Interviewer: One target arginine stands out here: it lies on a helix, exposed and positively charged, within reach of both antibody chains. The target is PapB, the major pilu subunit operon regulatory protein from Enterobacterales, perhaps shown as a single domain. The sequences, numbered sequentially along each chain, are these.
Target: MTIQSLSNIFSCAHRLIPGNTNQEHLRLLIDISTIRSDKIINALNDYFVLGESRANVCEKYNVNQGYLSLKIRELQGLSAQVYNLFPYYA
Starting antibody Fv: VH: QVQLQQWGAGLLKPSETLSLTCAVYGGSFGKSIWSWIRQPPGKGLEWIGEIFNSGSINYNPSLKSRVTISVDTSKNQFSLKLSSVTAADTAVYYCARRSVDEDDPMHNNWGQGTLVTVSS VL: DVVMTQSPLSLPVTPGEPASISCRSSQSFVYSDDDSDLDWYLQKPGQSPQLLIYLVSDRASGVPDRFSGSGSGTDFTLKISRVEAEDVGVYYCMQVEDISSTFGQGTKVEIK

Computed backbone of the complex, before any changes:
């Protein structure tokens, strides 16, 4: 991990980091999303919380990789929205 | 068969706001990403932004201060606004859809394109 | 910001022959190569663009199997095993990031 990589991570505080996402944090984001499929939720947990690769979680749970990629990107956008709203509830 | 139709004013003066609408026919508005892309005449494609069925929105960082994408789910429409236009914003503007079901290959549909010209 | 560089910018072809287009990203966006997310689009003359390949190598609905994608990290390739006359147009790659996407500058494929 380079100095520039660390700088990018700090400048994107809302970014969910694969393998380094808190399980309860992810659960709450999924709860306010439209995601309800058990196999998709399990894949997202293994990806974001455990750090398993997208290809491996898709094979493990029989999930289409394109669909999972859409959901990953949707959750990143949702995390950014929640991050921007947080000061109004704190 | 999903089809996208788009419309809006094609000629603007500098400093005006570009406003385009895209209507979706023959498919569900959900389970998709709805995008705006532009192409200056004779040049390549530039991604403007996208909106998810959840309402989440992402914008091109270089345009973020001037761009707004919104959705009207009651009309199955989404729109683009780009404020403070200059001649550099002259382009063909496309709306597009990306969708994949859990078990199917990705589907991709584009509107017909709208030429927007900003006078110099 | 990510810059996507395509080569060649112009590719004259003869129908029946193979064609190959390269796309290089200025930086890898993901922690591992199997997380790469890259699209290929074709814009035929006078038409809107259409998706050919997503996730580096998956064909979109209705795309013939003569189109294939490969690559990882920062280097990606689109191959056409046997070019047909209907394949002419401008090909674009697009790197898909977490909350943004970036197109390459395009490769014009035309009949010799």
């Amino acid at each position: 991990m380079t100095i520039q990589s660390l700088s990018n991570i700090f400048s994107c505080a809302h970014r969910l980091i694969p393998g380094n996402t808190n399980q309860e944090h992810l659960r709450l984001l999924i709860d306010i999303s439209t995601i309800r499929s058990d196999k998709i939720i399990n894949a997202l947990n293994d990806y974001f919380v455990l750090g398993e690769s997208r290809a491996n979680v898709c094979e493990k749970y029989n999930v289409n990789q394109g669909y999972l990629s859409l959901k990953i990107r949707e959750l990143q956008g949702l995390s950014a929205q929640v991050y921007n709203l947080f000061p109004y509830y704190a | 068969q999903v089809q996208l139709q788009q419309w809006g004013a094609g000629l603007l003066k500098p400093s005006e706001t570009l406003s385009l609408t895209c209507a979706v026919y023959g498919g569900s508005f959900g389970k998709s990403i709805w995008s705006w892309i532009r192409q200056p005449p004779g040049k390549g494609l530039e991604w403007i932004g996208e909106i998810f069925n959840s309402g989440s929105i992402n914008y091109n960082p270089s345009l973020k201060s001037r761009v707004t994408i919104s959705v009207d789910t009651s009309k199955n429409q989404f729109s683009l606004k780009l404020s403070s236009v200059t001649a550099a914003d002259t382009a063909v503007y496309y709306c597009a859809r990306r969708s994949v079901d859990e078990d199917d290959p990705m589907h991709n549909n584009w509107g017909q394109g709208t030429l927007v010209t900003v006078s110099s | 910001d990510v810059v996507m560089t395509q080569s060649p910018l112009s590719l004259p072809v003869t129908p029946g022959e193979p064609a190959s287009i390269s796309c290089r990203s200025s930086q890898s966006f993901v922690y591992s190569d199997d997380d790469s997310d890259l699209d290929w689009y074709l814009q035929k003359p006078g038409q809107s663009p259409q998706l050919l390949i997503y996730l580096v190598s998956d064909r979109a609905s209705g795309v013939p199997d003569r189109f294939s994608g490969s690559g990882s990290g920062t280097d990606f390739t689109l191959k056409i095993s046997r070019v047909e006359a209907e394949d002419v147009g401008v090909y674009y790659c697009m790197q898909v990031e977490d909350i943004s996407s970036t197109f390459g500058q395009g490769t014009k494929v035309e009949i010799k």
Which arginine is it, and what meets it at the start?

Designer: It is the target's R73. In the starting model, H:E50 forms a salt bridge with it, while H:F52 and L:V96 rest against it. Nearby, the target offers greasy L70 and L78, acidic E74, and a second patch around F10, R15 and R54. Everything here is computed: the structures are predicted, and the binding verdicts come from scoring their interfaces, not from measurement.

Interviewer: The first candidate carries H:K31D, in CDR-H1. What does the lysine do beforehand?

Designer: H:K31 has no lasting contact with the target. With aspartate there, the candidate is predicted to bind far better than the starting design, and it becomes the baseline. H:D31 forms a salt bridge with the target's K71 and a hydrogen bond with Y67, which it also touches. The likely reason is charge: an acid suits a neighbourhood containing a lysine, where another lysine does not.

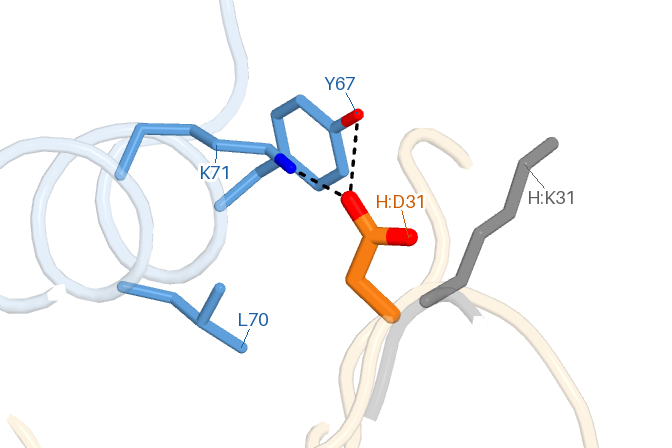
Close-up of H:K31D near target residues Y67, L70 and K71, with the old side chain gray, the new one orange and the target blue. Here and below, any dashes link polar atoms that lie close in one sampled model; a bond that most other predictions lack is treated as absent in the text.

Interviewer: Next is H:S54F, in CDR-H2. What is at stake?

Designer: The serine hydrogen-bonds to the target's E74. Replacing it sharply reduces predicted binding, so the baseline stays. H:F54 lies against T34 and E74, the pose shifts, and neighbouring H:S56 loses its contacts with E74 and L78. Phenylalanine's side chain cannot replace the serine's hydrogen bond to an acid, which probably contributes.

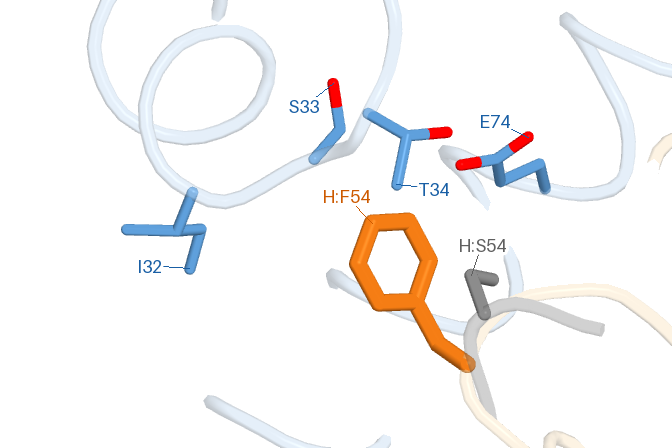
Close-up of H:S54F with target residues I32, S33, T34 and E74.

Interviewer: L:S100A moves to CDR-L3. Does that serine use its side chain?

Designer: Not in the modelled contact: its backbone hydrogen-bonds to R73. The alanine candidate outperforms the baseline in silico and replaces it, although L:A100 itself keeps no lasting contact. The pose shifts. L:V2 and L:Q27 now reach F10, and the backbone of L:S28 pairs with that of N8, while H:G55 and H:S56 lose contacts. The gains around F10 may matter, but the local contacts alone don't explain the result.

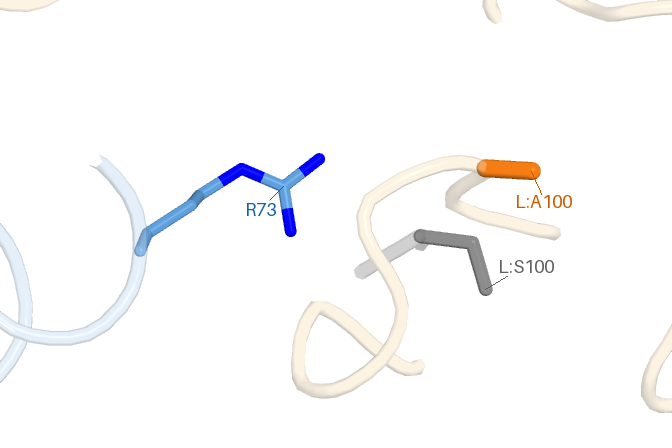
Close-up of L:S100A beside target residue R73.

Interviewer: Then two substitutions together, H:V100I/L:D98S, one in each chain's third CDR. What do the old residues touch?

Designer: H:V100 rests against N64, G66 and Y67. L:D98 touches F10, and its backbone hydrogen-bonds to R73. Together the substitutions are predicted to weaken binding by a wide margin; the baseline holds. H:I100 now meets L70 instead, and L:S98 keeps only the backbone bond. H:D31 loses Y67, and L:V2 loses F10. The bulkier isoleucine may fit poorly, but nothing separates its effect from that of the serine.

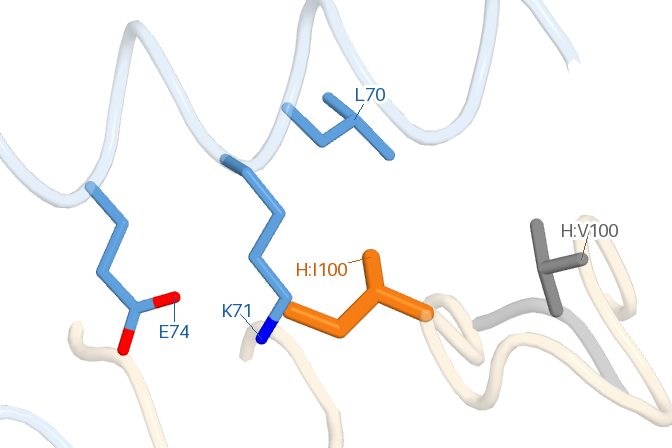
Close-up of H:V100I with target residues L70, K71 and E74, the old binder laid onto the new pose.

Interviewer: H:E102Q removes a negative charge from CDR-H3. What is the glutamate doing in the baseline?

Designer: Its backbone hydrogen-bonds to N64. Predicted binding is unchanged, and the baseline stays. H:Q102 makes the same backbone bond, which presumably explains why losing the charge costs so little. Elsewhere, L:V30 lets go of P18.

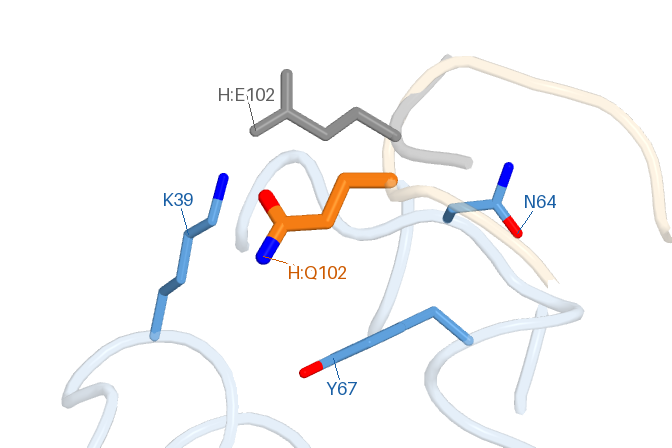
Close-up of H:E102Q with target residues K39, N64 and Y67.

Interviewer: Another pair, H:S56I/L:Y31P, in CDR-H2 and CDR-L1. What is there before?

Designer: H:S56 only grazes E74. L:Y31 is far busier, lying against I3, L6, I9, I17 and N20 and hydrogen-bonding to N20. The pair improves predicted binding and becomes the baseline. H:I56 settles against E74, G77 and L78, whereas L:P31 keeps only I9, and L:F29 loses F10 and R15. Greasy isoleucine beside L78 is the plausible source of the gain, though the pair can't prove it.

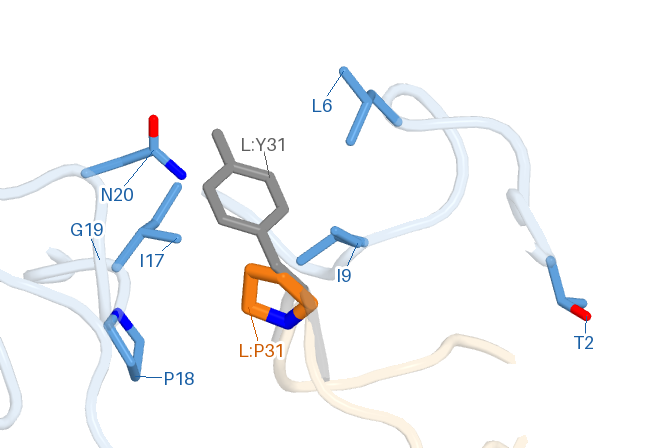
Close-up of L:Y31P with target residues T2, L6, I9, I17, P18, G19 and N20.

Interviewer: What about L:D33P, also in CDR-L1?

Designer: L:D33 has no lasting contact with the target. Neither does the proline, and the candidate performs on a par with the baseline, which stays. A side chain that touches nothing probably has little to lose.

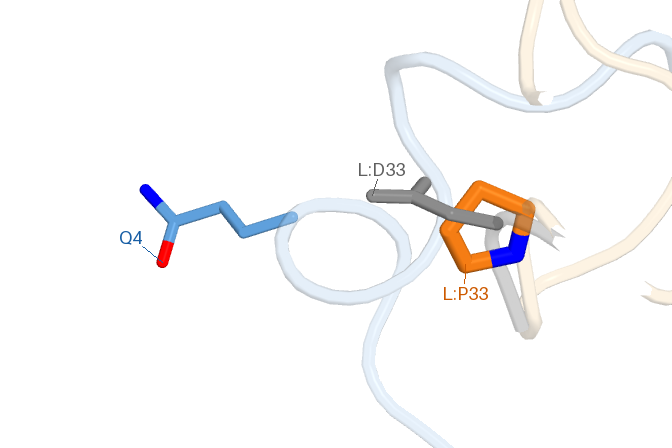
Close-up of L:D33P, with target residue Q4 nearby.

Interviewer: H:M106L swaps one greasy residue for another in CDR-H3. What does the methionine contact?

Designer: It rests against G66. The leucine candidate is predicted to bind about as well as the baseline, which is kept. H:L106 loses that touch, so the contact seems to contribute little.

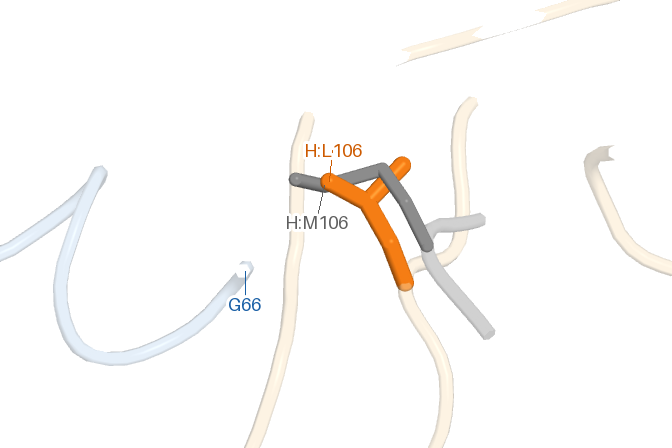
Close-up of H:M106L with target residue G66.

Interviewer: L:D33P returns, now joined by L:V96N in CDR-L3. What does the valine offer?

Designer: A backbone hydrogen bond to R73; L:D33 still touches nothing. Again there is no predicted change, and the baseline remains. L:N96 keeps the backbone bond, which likely makes the side chain less important. L:P33 stays idle, and L:I99 loses G77.

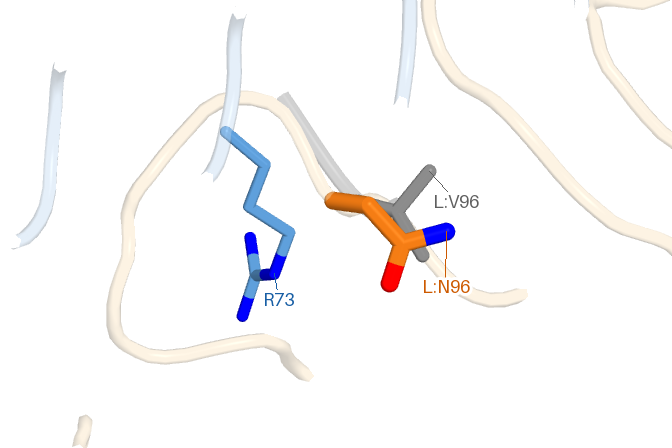
Close-up of L:V96N beside target residue R73.

Interviewer: L:S28I/L:L55F adds greasy bulk in CDR-L1 and CDR-L2. What do the originals hold?

Designer: L:S28 pairs backbone to backbone with N8 and F10, and L:L55 lies against R54 and Q65. The candidate only matches the baseline in silico, so nothing is carried forward. L:I28 has no lasting contact, while L:F55 reaches Q65, G66 and S69 but leaves R54. Gains and losses may offset each other; the pair can't show how.

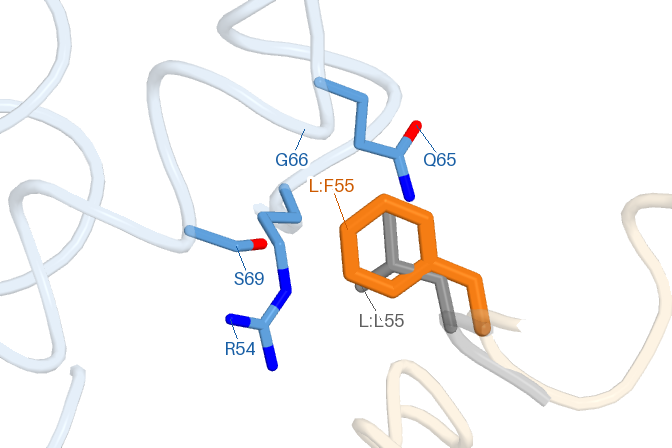
Close-up of L:L55F with target residues R54, Q65, G66 and S69.

Interviewer: And L:D58N, in CDR-L2?

Designer: The aspartate makes no lasting contact. Predicted binding holds level, and the baseline stays. The asparagine is equally detached, so removing the charge probably goes unnoticed by the target.

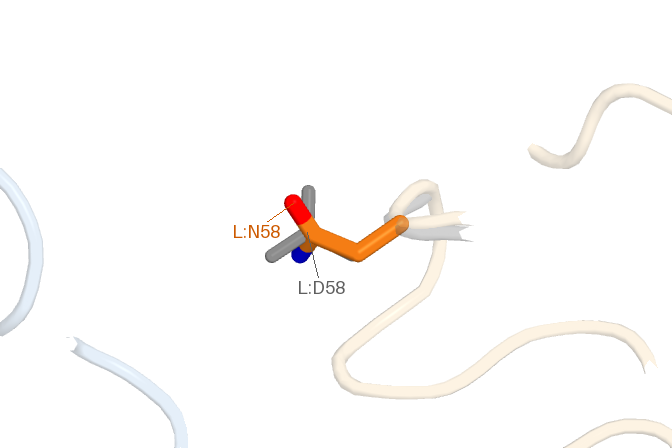
Close-up of L:D58N, with no target residue close enough to be drawn.

Interviewer: L:S36A trims a hydroxyl in CDR-L1. Is it used?

Designer: Hardly: L:S36 just brushes R54. The alanine candidate is neither better nor worse by prediction, and the baseline is kept. L:A36 brushes R54 in the same way, suggesting that the hydroxyl adds little.

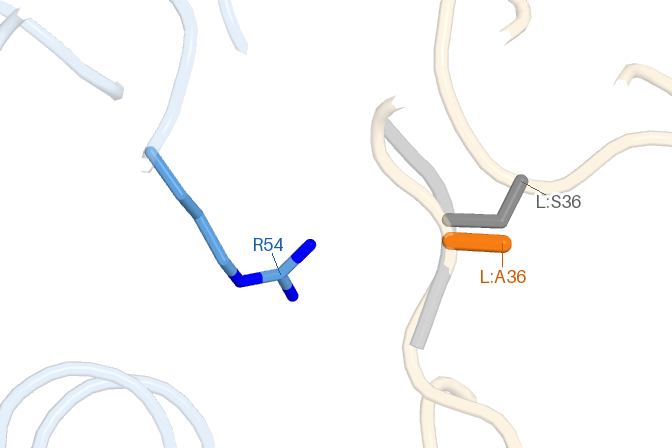
Close-up of L:S36A with target residue R54.

Interviewer: The same serine can also grow longer, as L:S36Q. Does the starting contact differ?

Designer: No, it is the same faint touch on R54. Predicted binding is unchanged here too, with the baseline retained. L:Q36 gains no firmer hold despite its length and polarity, so this position appears tolerant.

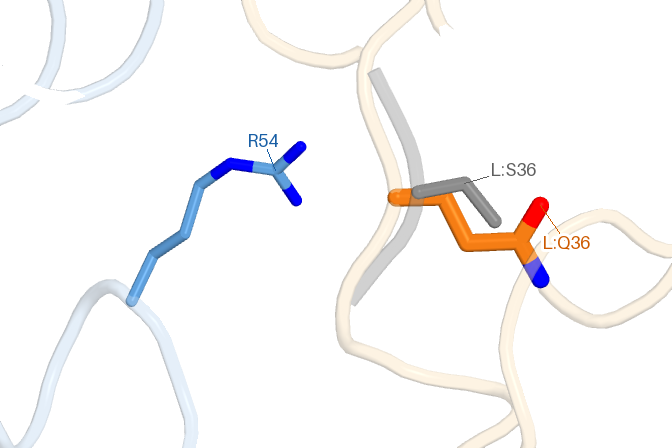
Close-up of L:S36Q with target residue R54.

Interviewer: L:P31L revisits CDR-L1. What does the proline hold?

Designer: It rests against I9. The leucine candidate ties with the baseline and is not carried forward. L:L31 pairs its backbone with that of Q4 and touches L6 and G19, while L:F29 regains F10 and R15. Those extra contacts bring no predicted gain, and the contacts don't say why.

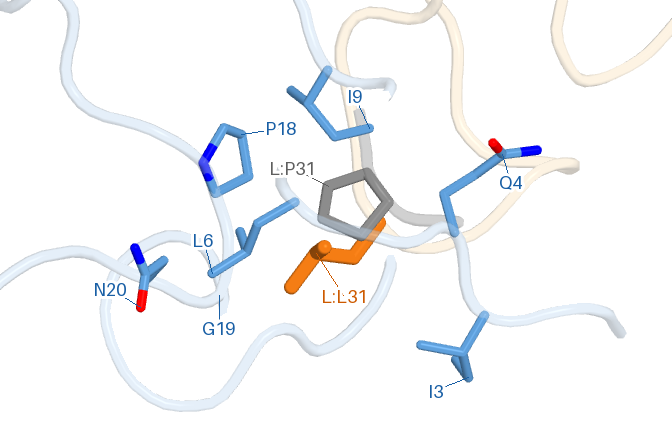
Close-up of L:P31L with target residues I3, Q4, L6, I9, P18, G19 and N20.

Interviewer: L:I99T makes CDR-L3 more polar. What does the isoleucine contribute?

Designer: Its side chain lies along H14, Q76 and G77, and its backbone hydrogen-bonds to R73. The candidate shows no predicted difference, so the baseline stays. L:T99 keeps the backbone bond and Q76 but loses H14 and G77. The retained bond may be what makes the smaller side chain acceptable.

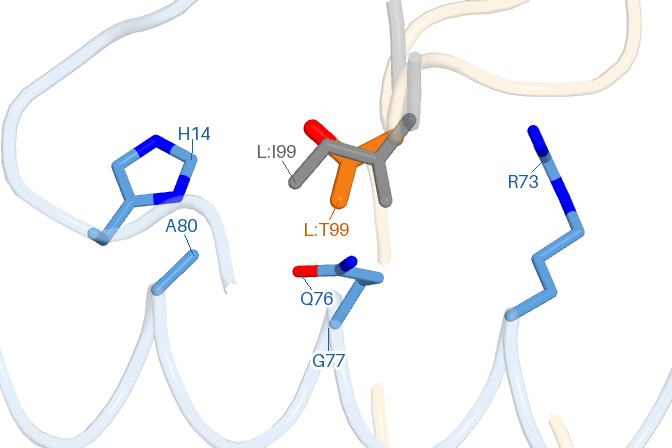
Close-up of L:I99T with target residues H14, R73, Q76, G77 and A80.

Interviewer: H:S32D/L:D37E touches CDR-H1 and CDR-L1. Where do they start?

Designer: H:S32 scarcely meets L70, and L:D37 leans on R54. Predicted binding stays flat, and so does the baseline. L:E37 gains a salt bridge with R54 and a hydrogen bond to S69, but H:D32 touches nothing lasting, and L:V30 loses P18. L:D35 and L:E97 already offer R54 negative charge, so another acid there may be redundant.

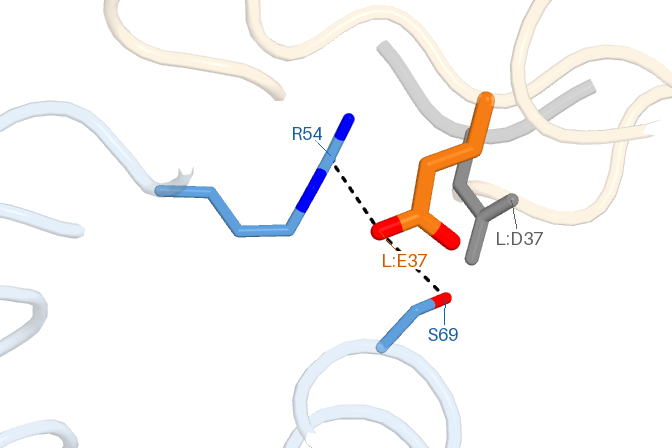
Close-up of L:D37E with target residues R54 and S69.

Interviewer: H:E50D/H:I56W changes two CDR-H2 positions. What do they do in the baseline?

Designer: H:E50 lies against R73 and forms a salt bridge with it; H:I56 covers E74, G77 and L78. The candidate falls far below the baseline in silico, and the baseline stands. H:D50 keeps the salt bridge but not the packing, perhaps because it is shorter. H:W56 gives up E74 and G77 for Q81. Either substitution could be responsible.

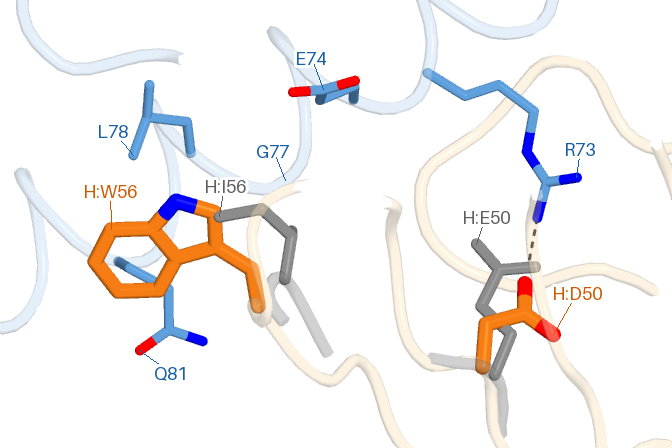
Close-up of H:E50D and H:I56W with target residues R73, E74, G77, L78 and Q81.

Interviewer: H:D104Y/L:S28N spans CDR-H3 and CDR-L1. What are the old contacts?

Designer: The backbone of H:D104 hydrogen-bonds to N64, and L:S28 pairs backbone to backbone with N8 and F10. The candidate is predicted to bind no differently, leaving the baseline in place. H:Y104 merely skims N64, while L:N28 keeps the F10 pairing and adds I9. One may compensate for the other, but that remains a guess.

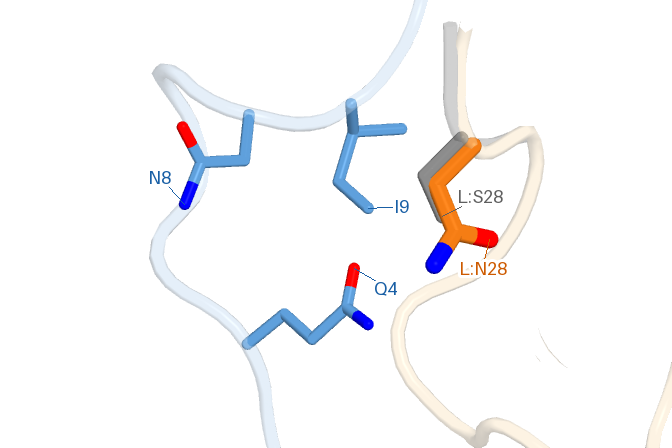
Close-up of L:S28N with target residues Q4, N8 and I9.

Interviewer: So which candidate stands as the overall best?

Designer: The one that introduced H:S56I/L:Y31P, which also carries H:K31D and L:S100A. It is predicted to bind far better than the starting design.
Final design: VH: QVQLQQWGAGLLKPSETLSLTCAVYGGSFGDSIWSWIRQPPGKGLEWIGEIFNSGIINYNPSLKSRVTISVDTSKNQFSLKLSSVTAADTAVYYCARRSVDEDDPMHNNWGQGTLVTVSS VL: DVVMTQSPLSLPVTPGEPASISCRSSQSFVPSDDDSDLDWYLQKPGQSPQLLIYLVSDRASGVPDRFSGSGSGTDFTLKISRVEAEDVGVYYCMQVEDIASTFGQGTKVEIK

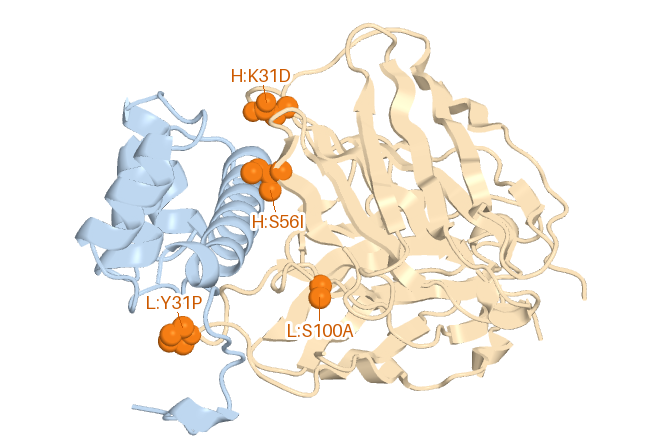
The whole final complex, with the target pale blue, the binder pale orange and the side chains that differ from the start shown as orange spheres.

Interviewer: What does this target want from a binder?

Designer: The predictions favor a heavy chain that matches charge and grease closely. At H:31 they favor an acid, facing K71 and Y67. At H:50, glutamate answers R73; shortening it is risky, though that was only seen alongside H:I56W. H:54 favors a small polar residue facing E74, and phenylalanine is the clearest thing to avoid. H:56 seems to suit a mid-sized greasy residue against G77 and L78, with tryptophan suspect; both substitutions there came with partners. H:V100 fits against G66, Y67 and L70, and enlarging it is doubtful for the same reason.

Interviewer: And the light chain?

Designer: It holds R73 largely through backbone bonds, so L:96 and L:99 tolerate different side chains. Alanine is favored at L:100. L:D35 and L:E97 place acids by R54, and L:E97 also reaches R15; neither was varied, so keeping them is the cautious choice. L:D98 is best left alone too, since its one substitution came in a losing pair. L:33, L:36 and L:58 appear permissive, and proline and leucine are predicted to serve equally at L:31. The broader lesson is that added contacts don't guarantee better predicted binding: what counts is chemistry that suits the neighbours without disturbing the pose.